Designing an antibody against ketohydroxyglutarate aldolase

How does a binder grip a surface that is acidic on one side, basic on the other and partly greasy in between? The site considered here, on ketohydroxyglutarate aldolase from Actinomycetes, poses that problem. A helix carrying carboxylates and small hydrophobic side chains lies beside strands bearing valines and arginines, and an antibody Fv must suit both at once. All the structures and effects described are predictions from a model, and none has been checked by experiment.

The target sequence is: MTSPGERPVGWIVTVDEERTARLDEVVAELQAAGLRVNRVLTSLGMVHGRATEEQLEALRSVDGVVSVDREQEHRISPPDAEVQ

The starting Fv is: VH: EVQLQQSGAELARPGASVKLSCKASGYTFTSHSIQWVKQRPGQGLEWIGAIYAGAGDTRYIQNFKGKATLTADKSSSTAYMQLSSLASEDSAVYYCARDTILGGVLVIDYWGQGTSVTVSS VL: DIVMTQSPASLSMAIGEKVTIRCITSTDGLIGANWYQQKPGEPPKLLISENGILAPGVPSRFSSSGYGTDFVFTIENMLSEDVADYYCLQDYDYPRTFGGGTKLEIK

Antibody residues carry the prefix H: for heavy chain or L: for light chain, and target residues have no prefix. Numbering is sequential along each chain and follows no antibody scheme. Each variant is compared with the parent sequence, meaning the best design up to that point.

At the outset, CDR-H1 and CDR-H2 rest against the helix between D24 and A32. CDR-H3 reaches from that helix to the strand residues V37 and V40, while CDR-L3 meets R36 and R50.

We begin with H:G104E in CDR-H3, where the glycine forms a backbone-to-backbone hydrogen bond with V40. Predicted affinity is higher, and the variant becomes the parent sequence. The glutamate keeps that bond, packs against V40 and forms a salt bridge with R39. The gain probably comes from adding a side chain of complementary charge without disturbing the main-chain pairing.

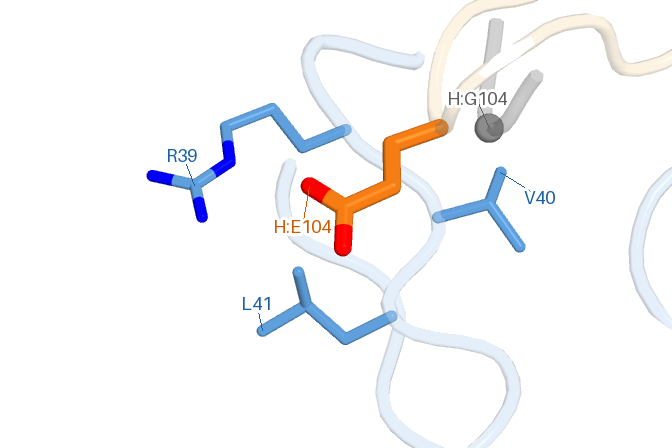
H:G104E beside R39, V40 and L41, with the old residue in gray, the new one in orange and target residues in blue. Dashes in these pictures mark polar contacts in a single prediction; the text counts only contacts that most of the models share.

L:R96Y replaces a CDR-L3 arginine that sits close to the target's R36. This variant is predicted to bind better and is carried forward. The tyrosine makes no lasting contact with the target, so the likely benefit is relief of repulsion between positive charges. A mutation can help simply by taking something away.

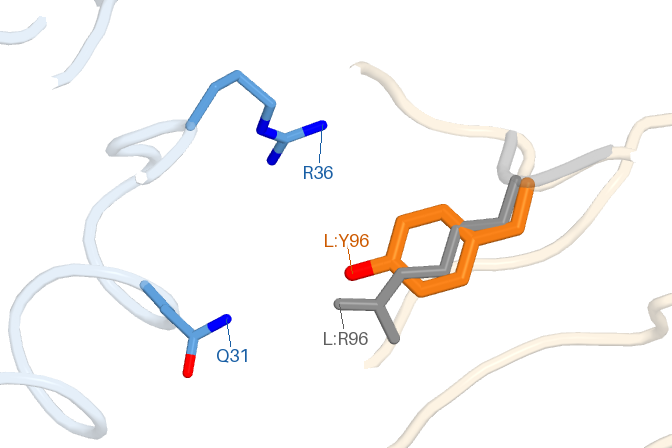
L:R96Y with target residues Q31 and R36.

Next, H:D57W, H:L106F and L:Y94N come together. H:D57 lies against A32, H:L106 packs against V27, Q31 and V37, and L:Y94 has no stable target contact in the current parent. Predicted affinity is far lower, so the parent stays. The model cannot place the variant reliably, which leaves no new contacts to read. The larger aromatic rings may crowd the helix, but no one mutation can be blamed.

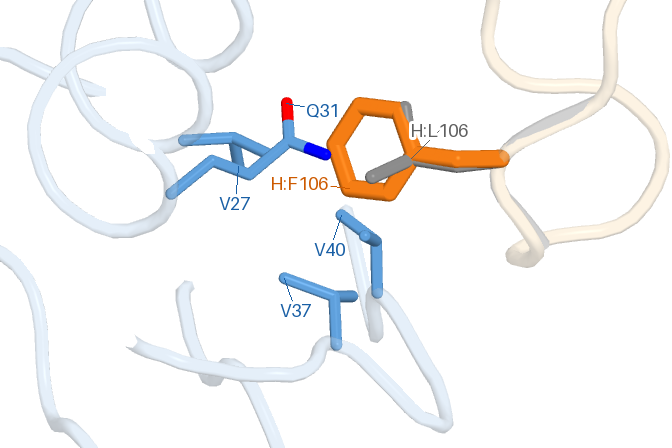
H:L106F overlaid on the parent's pose, with V27, Q31, V37 and V40.

H:T28Q is paired with L:Y92Q. The CDR-H1 threonine has no regular partner on the target, whereas L:Y92 packs against R50 and hydrogen-bonds to it through its backbone. The pair is predicted to bind worse and is dropped. H:Q28 only grazes R22 and E25, L:Q92 only grazes R36 and N38, and L:I31 now packs against N38. Losing the hold on R50 is a plausible cause, although the second mutation clouds the comparison.

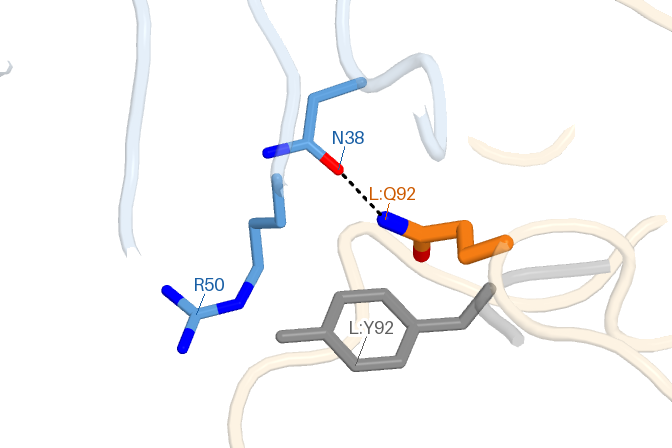
L:Y92Q with target residues N38 and R50.

Consider H:I101V with L:Y92H. In this parent the CDR-H3 isoleucine packs against D24 and V40, and the tyrosine holds R50. The result is a much lower predicted affinity, with no dependable pose, and neither mutation is kept. Both side chains shrink, which could loosen the packing in two separate places, but their effects cannot be told apart.

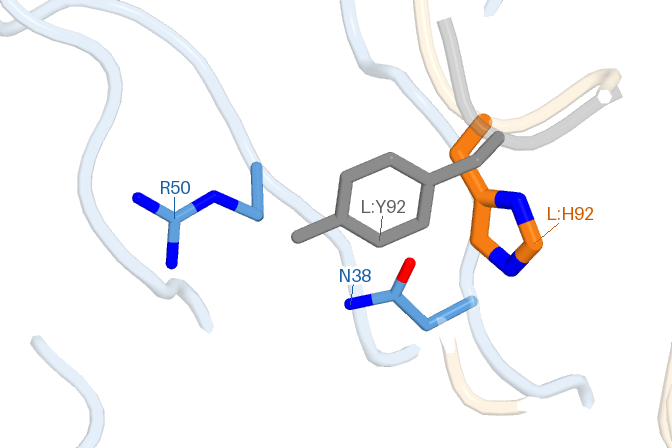
L:Y92H with target residues N38 and R50.

The following variant combines H:D57V, at the aspartate lying on A32, with H:L106I, at the leucine covering V27, Q31 and V37. It is predicted to bind better and becomes the parent sequence. Both new residues keep their predecessors' partners, and H:I101 regains a contact with V27 that it had at the start. Valine may suit the methyl group of A32 better than a carboxylate does, and isoleucine offers the bulk of leucine in another shape. The credit belongs to the pair.

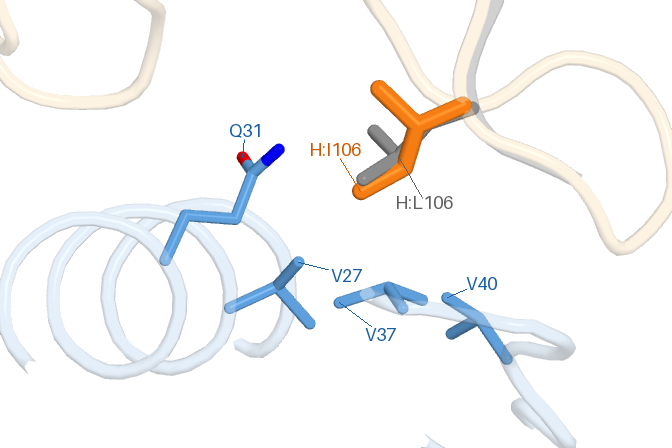
H:L106I with target residues V27, Q31, V37 and V40.

H:I101N and L:Y92F alter the isoleucine that now packs against D24, V27 and V40, and the tyrosine on R50. Predicted affinity is far lower, no trustworthy pose emerges, and the parent is retained. Phenylalanine keeps the aromatic ring, while asparagine brings a polar amide to a pair of valines. That makes H:I101N the stronger suspect on chemical grounds, though a role for the tyrosine hydroxyl is not excluded.

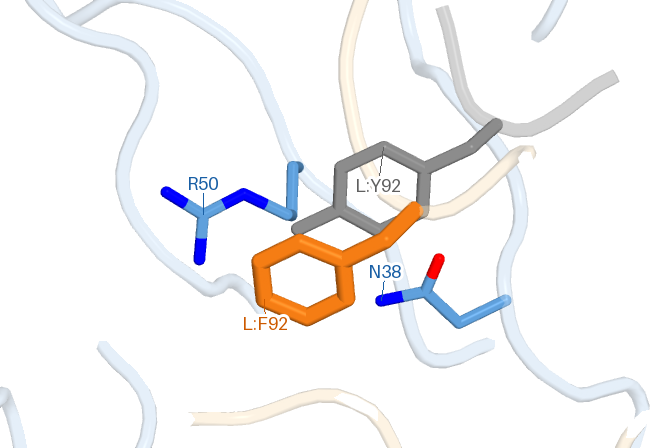
L:Y92F with target residues N38 and R50.

Now L:Y92Q is made alone, replacing the tyrosine that packs against R50 and bonds to it through the backbone. It is predicted to bind worse and is set aside. The glutamine merely brushes R36, and new packing of H:E104 on L41 and L:I31 on N38 does not make up the loss. This time the effect belongs to one position. The broad ring probably supports the arginine and helps position the backbone for its hydrogen bond.

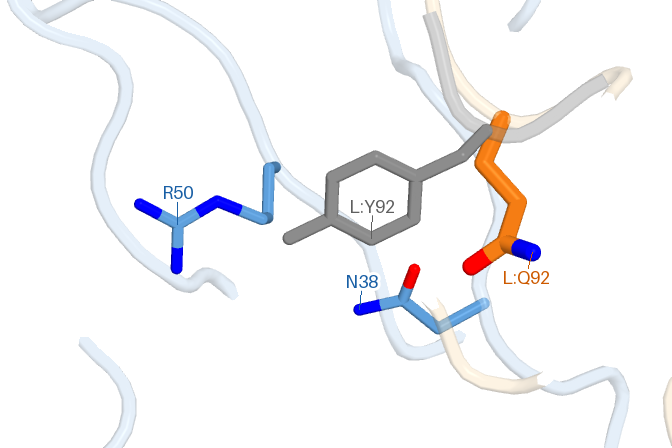
The single mutation L:Y92Q with N38 and R50.

Another variant joins H:Y52Q, H:E104Y and H:I106L. In the parent, H:Y52 lies against Q31 and A32, H:E104 pairs with R39 and the V40 backbone, and H:I106 covers V27, Q31 and V37. The combination is predicted to bind much worse and is discarded, and its placement on the target is uncertain. Leucine at H:106 was compatible with the earlier poses, so suspicion falls more on losing the ring at H:52 or putting a bulky, uncharged one at H:104.

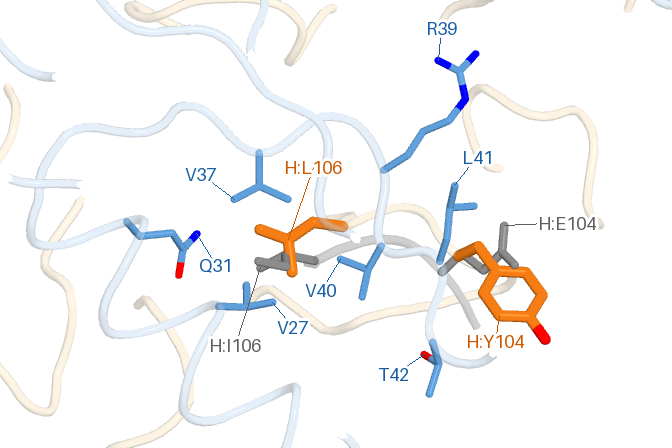
H:E104Y and H:I106L with V27, Q31, V37, R39, V40 and L41.

H:H32T, H:I101N and H:E104Y are then made together. The CDR-H1 histidine lightly touches D24 and A28, the isoleucine packs against D24, V27 and V40, and the glutamate engages R39 and V40. Predicted affinity is much lower, without a reliable pose, so the parent stands. Losing both a hydrophobic contact and a salt bridge in CDR-H3 could explain this, but neither loss is isolated.

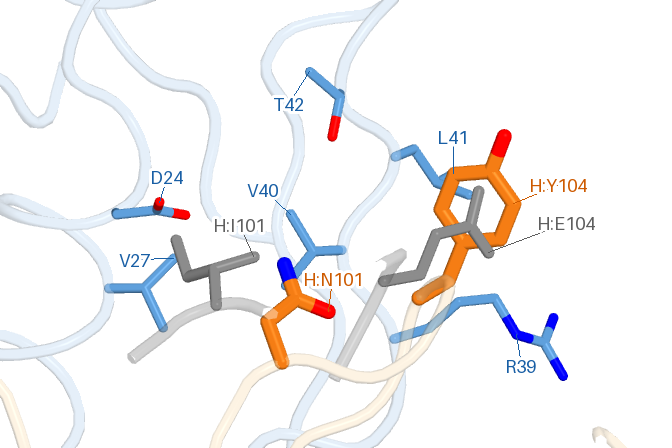
H:E104Y and H:I101N with D24, V27, R39, V40, L41 and T42.

Take H:S31A, H:D99Y and H:I106N. The serine rests against D24 and E25, the aspartate just reaches Q31, and the isoleucine packs against V27, Q31 and V37. This variant is predicted to bind far worse and is not kept. The model finds no convincing arrangement for the complex. Asparagine would be a poor partner for the valines beneath H:106, although the lost serine hydroxyl or the added tyrosine may also contribute.

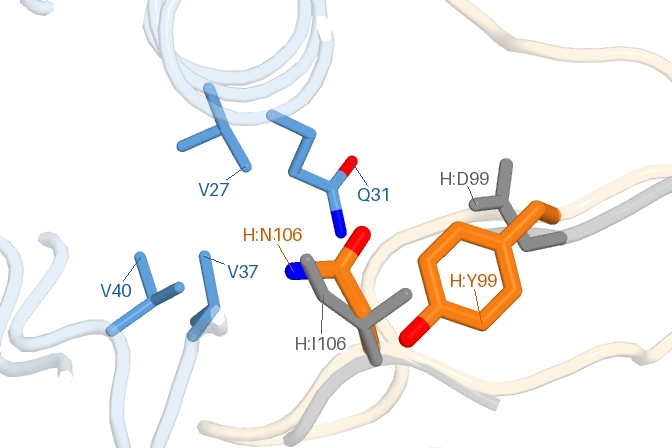
H:I106N and H:D99Y with V27, Q31, V37 and V40.

H:S31K puts a lysine in place of the small serine next to the acidic D24 and E25. Predicted affinity is lower, and the serine stays. Yet the lysine packs against both residues and forms a salt bridge with D24, so the contacts do not explain the result. One possibility is that immobilizing and partly desolvating a long, charged side chain costs more than the ion pair returns.

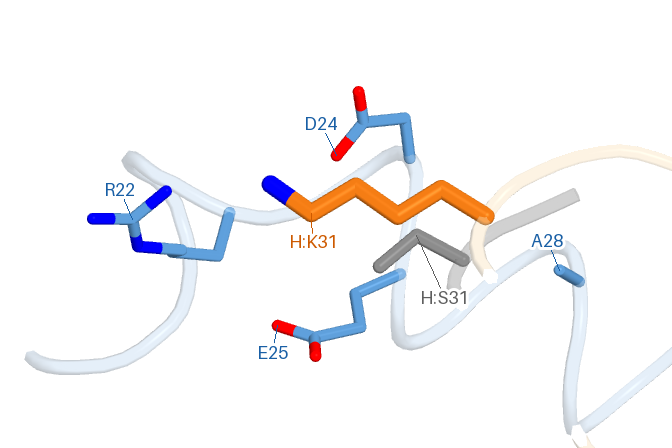
H:S31K with target residues R22, D24, E25 and A28.

H:S33G, H:A53P and L:D91I change residues in CDR-H1, CDR-H2 and CDR-L3 that have no persistent contact with the target. Together they are predicted to bind better, and all three enter the parent sequence. The new residues make no steady contact either, but H:Y52 gains a hydrogen bond to Q31, while H:I106 loses its packing on V27. The effect is presumably indirect. Glycine frees space and proline restricts the backbone next to H:Y52, so the loops may settle differently, though no single mutation can claim the gain.

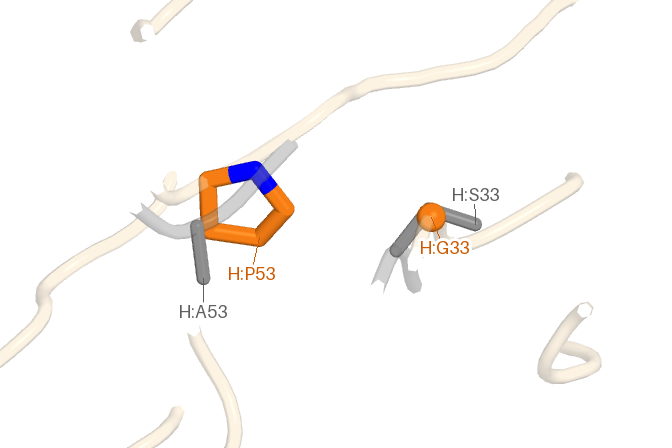
H:S33G and H:A53P, with no target residue near enough to be drawn.

H:Y52N replaces the tyrosine that packs against Q31 and A32 and now hydrogen-bonds to Q31. This one mutation gives a far lower predicted affinity and is rejected. No well-defined pose remains. Asparagine can form hydrogen bonds, but it probably lacks the reach and flat surface needed to cover the helix. The earlier variant containing H:Y52Q fits the same reading.

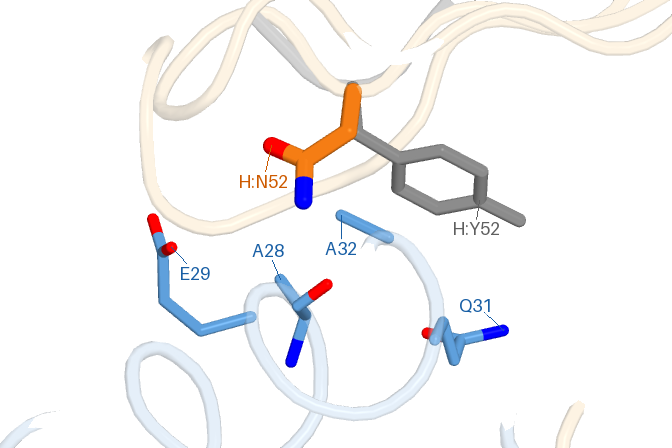
H:Y52N overlaid on the parent's pose, with A28, E29, Q31 and A32.

H:I34M changes a CDR-H1 residue that does not engage the target. Predicted affinity is essentially unchanged, and the parent is kept. Methionine likewise makes no stable contact. Elsewhere H:E104 gains packing against R39 and H:Y52 loses its hydrogen bond to Q31, shifts that may offset each other or simply matter little.

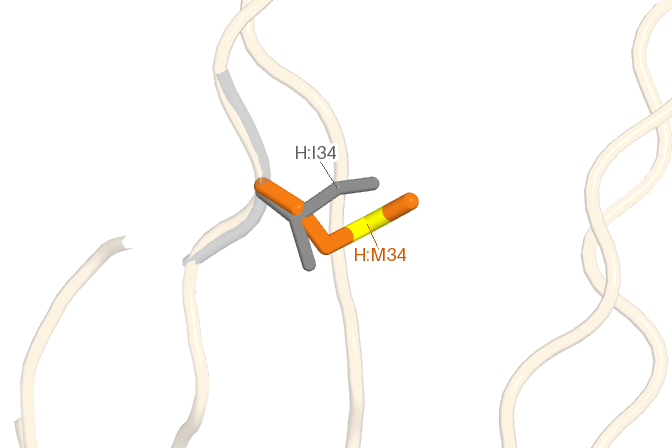
H:I34M, with no target residue near enough to be drawn.

Turn to H:R59W, H:V105I and L:D93E. The arginine hydrogen-bonds to the backbone of Q31 and A32, the valine skims N38, and the aspartate forms a salt bridge with R36. The variant is predicted to bind worse and is not adopted. Tryptophan keeps the bond to A32 and packs against G34 but loses the bond to Q31. H:I105 still skims N38, and L:E93 only brushes R36 and R50. The lost polar interactions probably outweigh the added packing, which includes H:Y52 on A28 and H:E104 on R39. Notice that keeping a charge does not guarantee keeping its salt bridge.

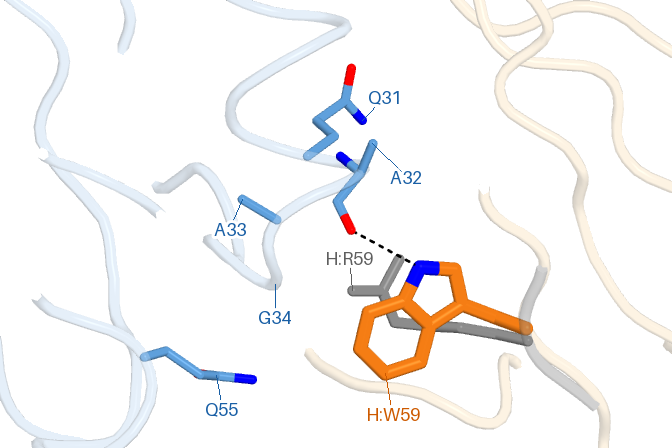
H:R59W with target residues Q31, A32, A33, G34 and Q55.

H:G54N, H:D99M and H:G103N act on a glycine in slight contact with E29, an aspartate in slight contact with Q31, and a glycine with no steady contact. Predicted affinity is about the same, so the parent remains. H:N54 packs against E29 and hydrogen-bonds to it, H:M99 still only grazes Q31, and H:N103 finds no partner. H:H32 gains packing on D24, but Q31 loses its hydrogen bond from H:Y52 and its packing with H:I106. Gains at the rim may be balanced by losses at the center.

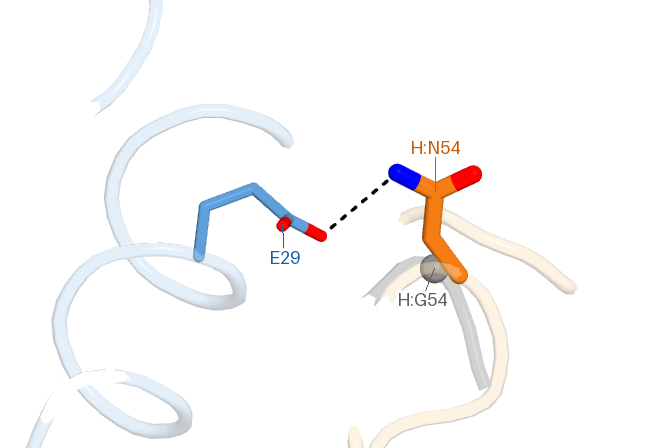
H:G54N with target residue E29.

The best design overall is therefore the parent sequence carrying H:S33G, H:A53P, H:D57V, H:G104E, H:L106I, L:D91I and L:R96Y. It is predicted to bind far better than the starting Fv, and its interface is modelled with confidence.

Its sequence is: VH: EVQLQQSGAELARPGASVKLSCKASGYTFTSHGIQWVKQRPGQGLEWIGAIYPGAGVTRYIQNFKGKATLTADKSSSTAYMQLSSLASEDSAVYYCARDTILGEVIVIDYWGQGTSVTVSS VL: DIVMTQSPASLSMAIGEKVTIRCITSTDGLIGANWYQQKPGEPPKLLISENGILAPGVPSRFSSSGYGTDFVFTIENMLSEDVADYYCLQIYDYPYTFGGGTKLEIK

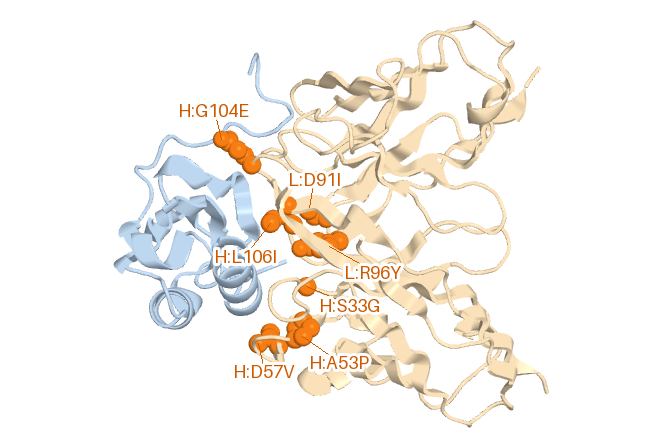
The final complex, with the target in pale blue, the binder in pale orange and side chains that differ from the start as orange spheres.

What does this target want from a binder? On the helix, the predictions favor tyrosine at H:52 against Q31 and A32, a small serine at H:31 beside D24 and E25, and valine at H:57 on A32, with arginine at H:59 bonding to the backbone. Between helix and strand they favor branched aliphatic side chains, with isoleucine at H:101 over V27 and V40 and at H:106 against Q31 and V37. Apart from H:52 and H:31, these preferences rest on variants with several mutations.

On the basic strands, the predictions favor tyrosine at L:92 against R50, aspartate at L:93 paired with R36, and an uncharged residue such as tyrosine at L:96. They also favor glutamate at H:104, which preserves the backbone bond to V40, although its salt bridge with R39 is not a steady feature of the final model. They argue against positive charge near R36, lysine at H:31 and amides in place of the contacting tyrosines. With less certainty, they also disfavor smaller or polar residues at H:101, asparagine at H:106, and bulky rings at H:57, H:104 and H:106.